The target, 8-oxo-dGTP diphosphatase from Gleimia: MTPLLAPVVAAAIFNPHAKDPQILCAQRAYPDNLRGKWELPGGKVEPGEEYTTAIMREIREELRTEITLHSPILNPGSSDGSWPILNGRVMHVWLATCTTAPTHHDDHLAIRWCSFTEASHLDWLSPNIPIMKAAFQVLTEAKRTNSLRPLGNL

The starting design, an 80-residue helical minibinder: SSEREEEVRQLLKALESYKQNLEELRKEGGDPEEVEEIIKEIENSPLYRELVENNPELKKLFDEVKALLEEVKRRFEESQ

Backbone model:
């Protein structure tokens, strides 16, 4: 059965070469009421589309780069690991690395590589705040234990 | 089933949020396009049709939100 509202997929893209953990944060260009708010980049899953295909497509479209997916960022409060976001949708999130330097276009006003401290001062979409924090927690632990590994072509 | 009960609960909660958003747009002025797109997506969903058959409270709230949406659309169009 088709879900009531299409889920959103997003990438917490990290810089594997940064000494301190960094994640790419994106500043929304639209709609007007959300313009200037910060988010993890991503978009809606299309009918019949696998979630991992959707996130690769969205990042290619928005940031003009290819990503390699790493660990999912799972919400312990949900059975499928998804996070509640605006408008009654849910979001599935992965850590990822990109193959070339990302660039921003019509969807975003800006993109920034942020440490946790820097990210914490951005004006996030409110539901993205716990997700951003969880992404930094997973990334920090994985770097500390040297346990980051790609998921392959899922 | 418990899955359908959860879907109904989540949709009722979302509809209250859309109603609140539309009330703010009515007061402050603003384009309801994003809420309109969401309402259309829900209404066209086969799952929505299944849910309303067994949940008159859901149908009532959905219809209330649709009516408010049309009012906000009219006001926005008049303000342009």

The site on the target was formed by loops, carrying M1, L4 to A6, P31 to L34 and N87, and by the strand residues R28, K44, G88 and R89. At the outset, the target's L4 and L5 made a hydrophobic patch for the binder's L11, I38, I42 and L47. Binder Y18, E34 and I38 gathered around target N87, while binder E41 reached target L5, A6 and R89.

Each candidate was made from the best design so far, called the parent, and compared with it. All structures, and all gains or losses in binding, were computed rather than measured.

The first candidate carried L47→F in helix 3, where the leucine lay against target L4. It was predicted to bind worse, and the starting design remained the parent. The variant could not be placed reliably on the target. A rigid aromatic ring may have been too bulky for the space beside L4.

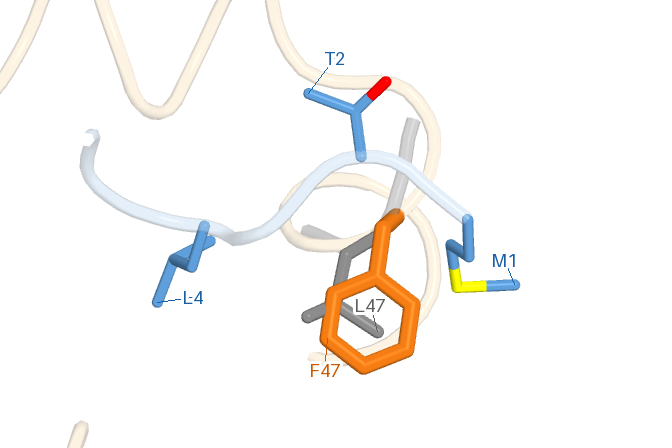
L47→F overlaid on the parent's pose near target M1, T2 and L4, with the old side chain gray, the new one orange and target residues blue. Each close-up shows one of several predicted models, with close polar atoms joined by dashes; the text counts only contacts that most of the models share.

The next candidate combined E34→Y in helix 2 with E50→W in helix 3. E34 had hydrogen-bonded to target N87, whereas E50 had no lasting contact with the target. Predicted affinity fell, and the pair was dropped. No dependable binding arrangement emerged. Losing the carboxylate at 34 was a plausible cause, but the tryptophan could also have contributed.

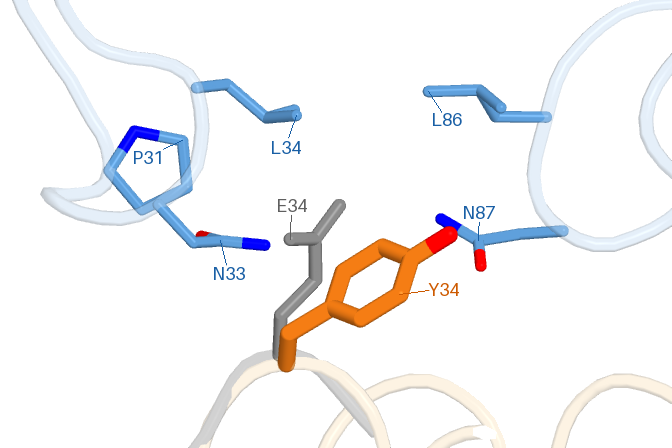
E34→Y overlaid on the parent's pose, with target P31, N33, L34, L86 and N87.

A14→L in helix 1 was paired with V35→L in helix 2. Neither of the original small residues touched the target consistently. This candidate was predicted to bind better and became the parent. L14 now rested against target G88, and L35 grazed target N87. Glycine has no side chain, so it leaves backbone accessible to a neighbor, and the longer leucines probably filled space around this part of the target. Their separate contributions were not determined.

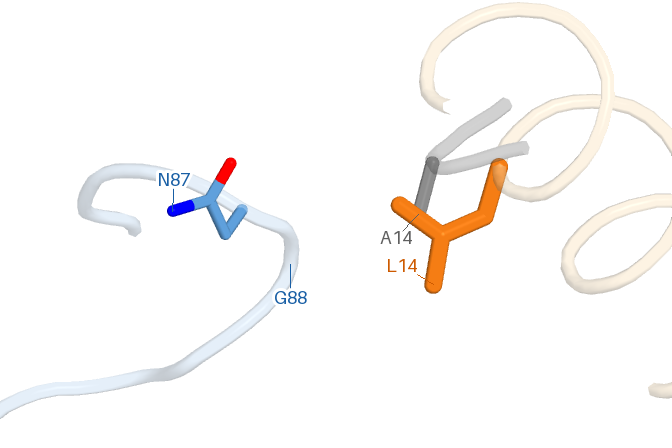
A14→L with target N87 and G88.

N21→E in helix 1 and E34→A then altered two neighbors of target N87: N21 had brushed it, and E34 had hydrogen-bonded to it. Predicted binding was reduced, so the parent stayed. Neither new residue kept a regular contact with the target. Alanine cannot form a side-chain hydrogen bond, and glutamate at 21 added a charge without finding a partner. Either could have accounted for the decline.

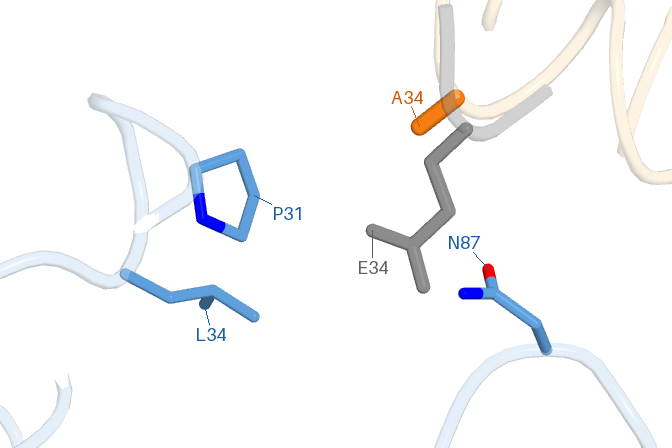
E34→A with target P31, L34 and N87.

Another candidate joined Y18→S in helix 1 to L35→N. Y18 had both lain against target N87 and hydrogen-bonded to its backbone, while L35 touched the same residue lightly. Predicted affinity decreased sharply, the complex could no longer be modelled with confidence, and both substitutions were discarded. Serine keeps a hydroxyl but has neither the reach nor the flat surface of tyrosine, and asparagine replaces hydrocarbon with a polar amide. Together they probably dismantled the packing around N87.

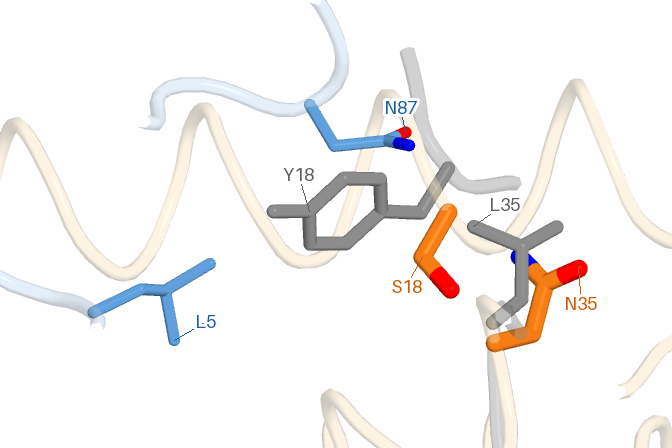
Y18→S and L35→N with target L5 and N87.

Q20→K changed a helix 1 residue that did not engage the target. Predicted binding was essentially unchanged, and the parent was retained. The lysine also stayed clear of the target, so its positive charge presumably had little to act on.

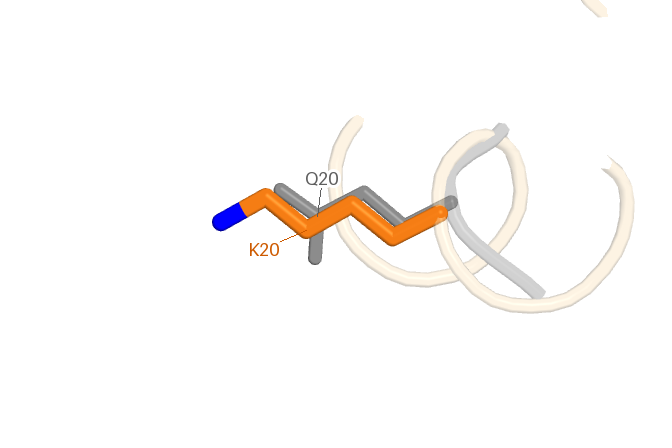
Q20→K, with no target residue close enough to be drawn.

K40→R exchanged one basic residue for another at a helix 2 position without a persistent target contact. The candidate came out about level in the prediction and was not adopted. Arginine found no partner on the target either. A salt bridge between binder E37 and target K44 disappeared, suggesting that this bridge counted for little.

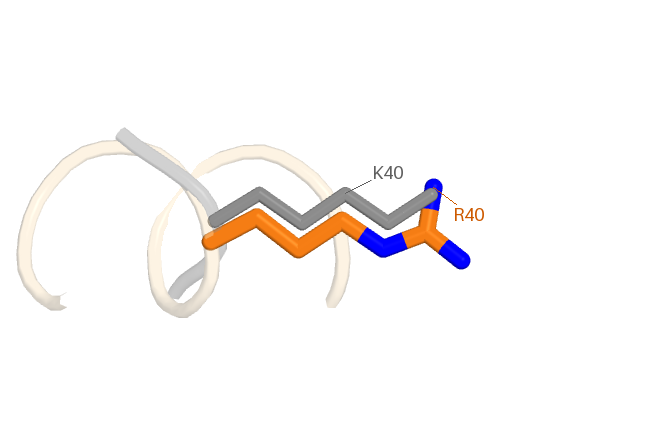
K40→R, with no target residue nearby.

L11→N replaced a helix 1 leucine that, in the current parent, only skimmed target L4. This candidate came out behind in the prediction and was set aside. Asparagine still skimmed L4, and the bridge from binder E37 to target K44 was again missing, although that loss had been harmless with K40→R. More likely, a polar amide was a poor neighbor for L4 or weakened the binder's own hydrophobic packing.

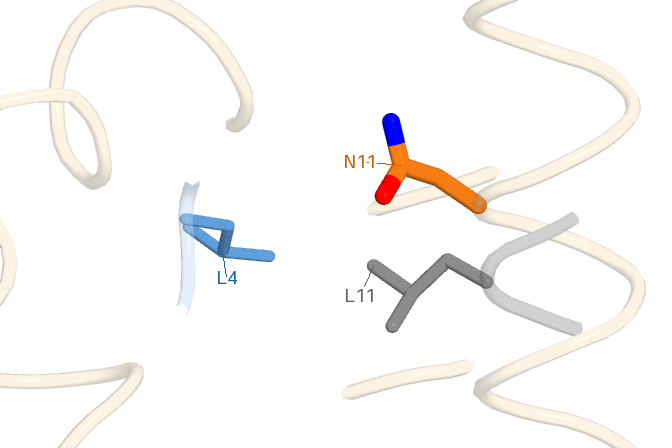
L11→N with target L4.

N21→D and E34→M revisited the light touch and the hydrogen bond that these two binder residues, respectively, made with target N87. The candidate was predicted to bind far worse and was rejected. Its position on the target was uncertain. Methionine has roughly the reach of glutamate but lacks its charge and strong hydrogen bonding. All three candidates that removed E34 had now fallen behind, which pointed to a role for its carboxylate. Each had a second substitution, however, and two had put an acid at 21, so the blame could not be assigned cleanly.

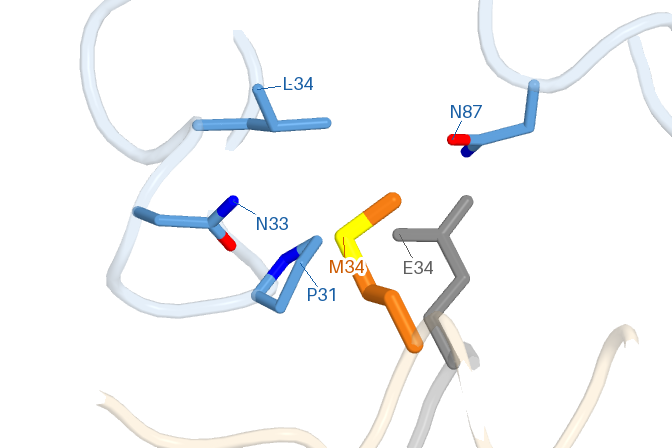
E34→M with target P31, N33, L34 and N87.

I42→F was made in helix 2, where the isoleucine nestled against both target L4 and L5. Predicted affinity fell, and isoleucine was kept. Phenylalanine managed only a glancing contact with L5. In addition, binder I38 lost its packing against L5, and binder E34 lost its hydrogen bond to target N87. The larger ring seemed to have nudged the helix out of position, a reminder that more hydrophobic surface helps only when its shape fits.

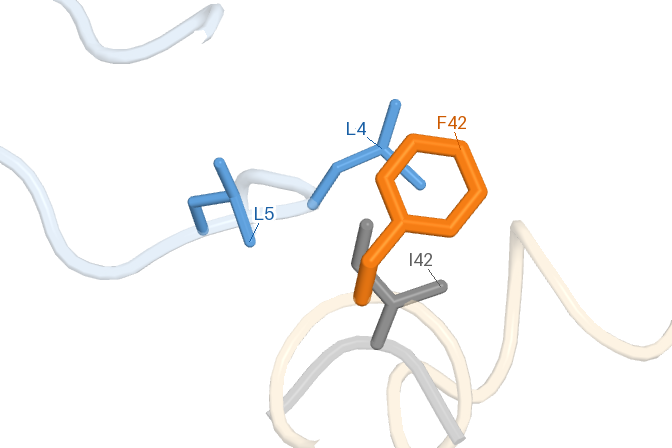
I42→F with target L4 and L5.

I38→A shortened the residue one helical turn earlier, which had been in close contact with target L5 and N87. Predicted affinity increased, and this candidate became the parent. The alanine made only faint contact with target L5 and R89. Meanwhile, binder E34 gave up its hydrogen bond to N87, formed a salt bridge with target R28 and settled against target P31. Removing bulk probably let helix 2 sit differently, bringing the glutamate to an oppositely charged partner. The apparent benefit thus lay a turn away from the substitution itself.

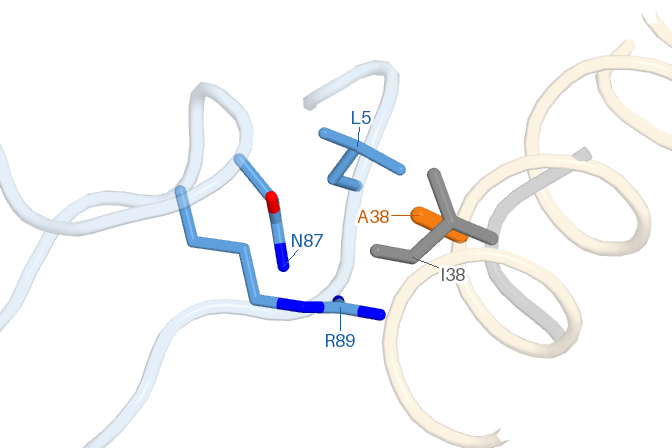
I38→A with target L5, N87 and R89.

F76→Y added a hydroxyl to a helix 4 ring that just reached target D32. Predicted binding was improved, and the tyrosine was carried forward in a new parent. Y76 formed a hydrogen bond with D32. Phenylalanine has no hydroxyl to offer such a polar residue, so the gain most likely came from adding a donor to a ring that was already well placed.

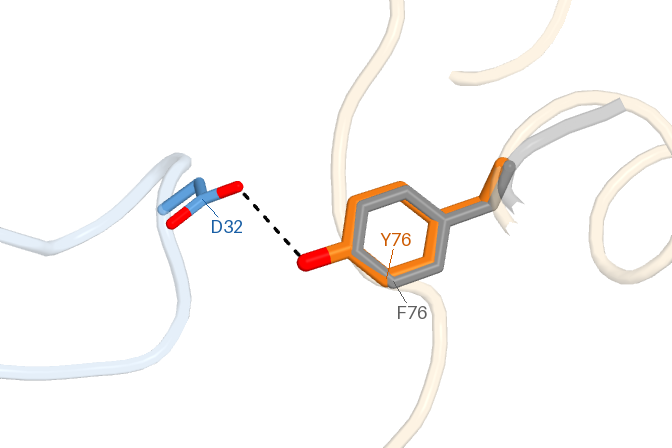
F76→Y with target D32.

Q10→R and L25→Y were tried together in helix 1. Q10 had no regular target contact, and L25 leaned against target N33. Predicted affinity stayed about the same, so neither was kept. R10 did not engage the target, while Y25 preserved the packing against N33 and added a hydrogen bond to it. That bond brought no evident gain, perhaps because it merely replaced bonds to water.

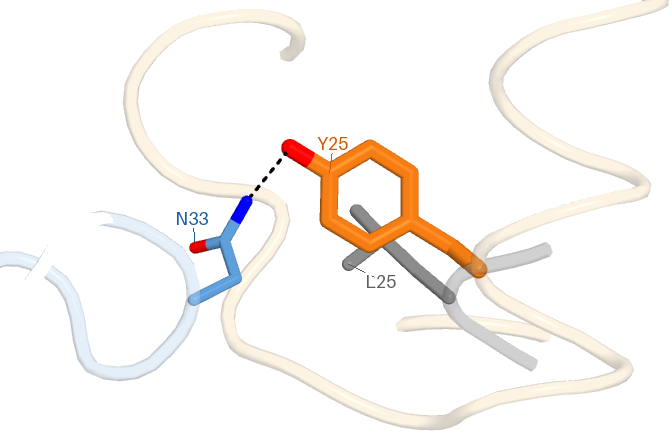
L25→Y with target N33.

Q10→R was then tested alone, again replacing a glutamine that stood apart from the target. The prediction showed no real change in binding, and the parent stood. Arginine again made no lasting contact, and binder L25 lost its packing against target N33 at no apparent cost. With Q10→R neutral by itself, L25→Y had probably been close to neutral too.

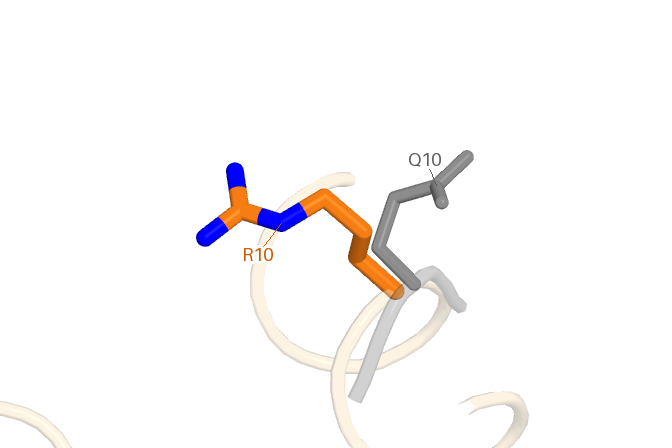
Q10→R as a single substitution, with no target residue close enough to be drawn.

The following candidate combined Q10→R with L61→I in helix 4. Neither original residue was part of the interface. Predicted binding was unchanged, and the pair was not retained. Both new side chains stayed off the target, and the binder evidently tolerated the exchange of leucine for its isomer.

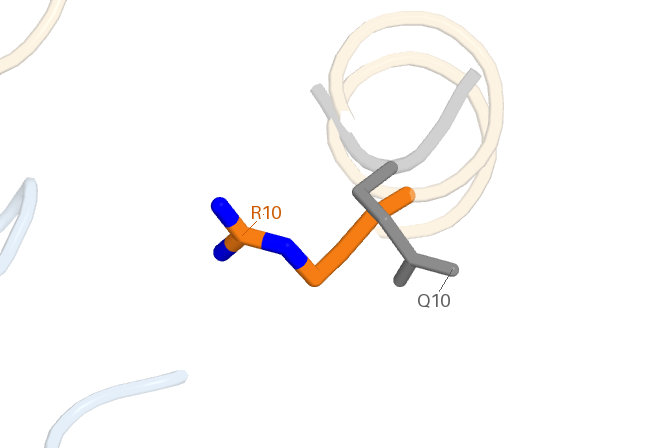
Q10→R in the candidate that also carried L61→I, with no target residue nearby.

S79→A removed a hydroxyl near the end of helix 4, where the serine had no settled contact with the target. The candidate was predicted to bind about as well as the parent, which stayed in place. Alanine made no contact either. The packing of binder L25 against target N33 lapsed once more, further suggesting that it was dispensable.

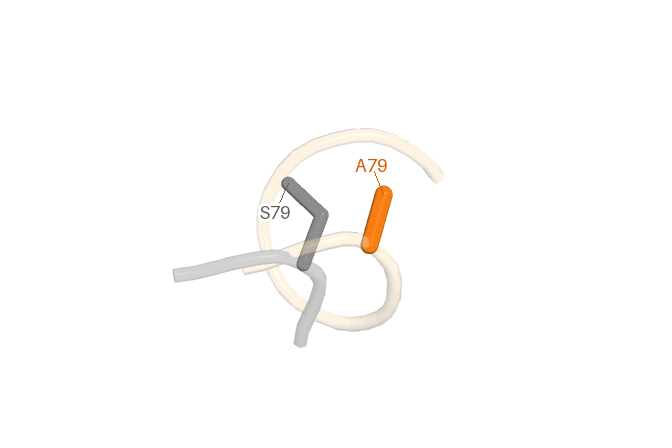
S79→A, with no target residue close enough to be drawn.

E16→K reversed the charge of a helix 1 residue lying outside the interface. Predicted affinity held roughly steady, and the substitution was not taken up. K16 remained away from the target. Binder E34 gained a salt bridge with target K44, but that extra pairing gave no discernible advantage.

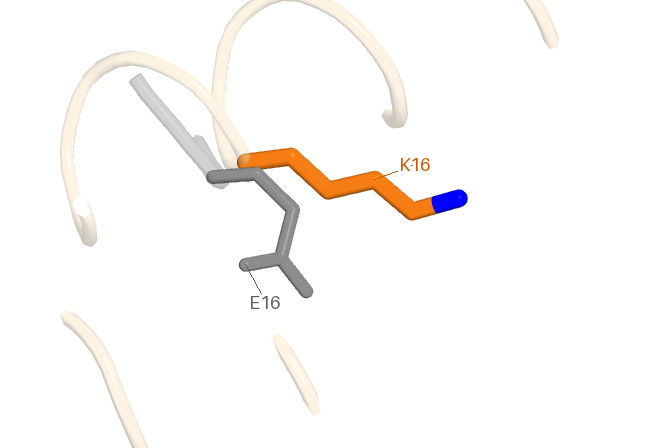
E16→K, with no target residue nearby.

E41→R reversed a charge in helix 2. The glutamate had lain against target L5, hydrogen-bonded to the backbone of target A6 and formed a salt bridge with target R89. Predicted affinity dropped steeply, and E41 was kept. No trustworthy model of the complex was obtained. Arginine would have faced the like charge of R89, and it could not have accepted a hydrogen bond from the backbone as a carboxylate can. One substitution therefore probably removed two attractions and added a repulsion.

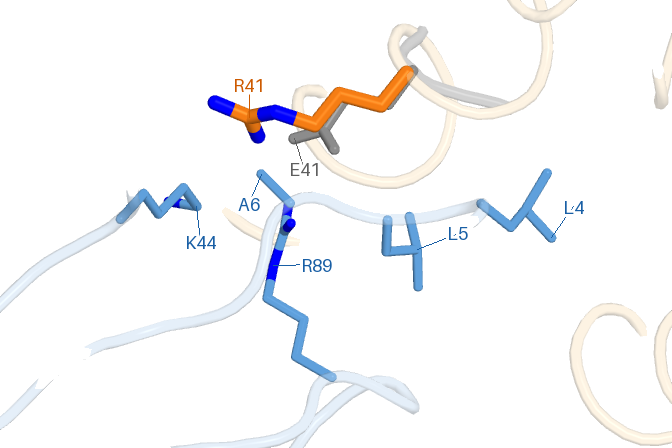
E41→R overlaid on the parent's pose, with target L4, L5, A6, K44 and R89.

Q10→R was also paired with V52→I in helix 3, where the valine, like Q10, had no sustained contact with the target. This candidate was predicted to bind worse and was discarded. Neither new residue engaged the target, though binder E34 gained a salt bridge with target K44 and binder A38 closed up against target L5. These contacts did not explain the decline. Because Q10→R alone had been neutral, V52→I was the likelier cause, possibly through crowding within the binder.

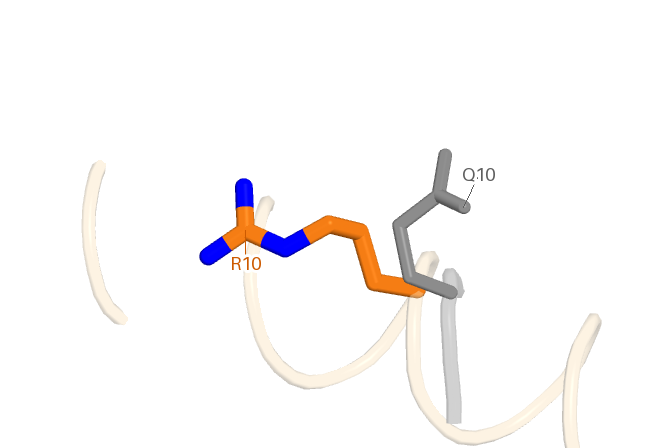
Q10→R in the candidate that also carried V52→I, with no target residue close enough to be drawn.

The best design overall carried A14→L, V35→L, I38→A and F76→Y. It was predicted to bind far better than the starting design, and its interface was modelled with confidence.

Its sequence: SSEREEEVRQLLKLLESYKQNLEELRKEGGDPEELEEAIKEIENSPLYRELVENNPELKKLFDEVKALLEEVKRRYEESQ

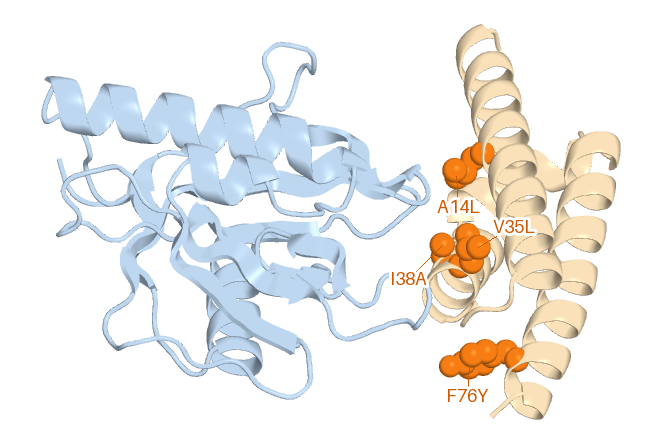
The whole final complex, with the target pale blue, the binder pale orange and the side chains that differ from the start shown as orange spheres.

For this target, the predictions favored acidic binder residues facing its arginines. The clearest case was E41, which paired with target R89 while also meeting L5 and the backbone of A6. E34 paired with target R28 and lay against P31, although its replacements were never tested alone. Around target N87 and G88, the favored arrangement was a tyrosine at binder position 18, supplying both packing and a backbone hydrogen bond, together with leucines at 14 and 35. Target D32 was best served by a hydrogen bond donor, the tyrosine at 76.

Near target L4 and L5, the predictions favored aliphatic side chains of the right size: leucine at binder positions 11 and 47, isoleucine at 42 and a small alanine at 38. The contacts of binder L25 with target N33 and of binder E37 with target K44 appeared secondary, and the substitutions at 10, 16, 20, 40, 61 and 79 made little difference. The changes to avoid were a positive charge at 41, phenylalanine at 42 or 47 and a polar residue at 11. On the less certain evidence of paired substitutions, the predictions also argued against removing the acid at 34, adding one at 21, placing small polar residues at 18 and 35, and enlarging V52.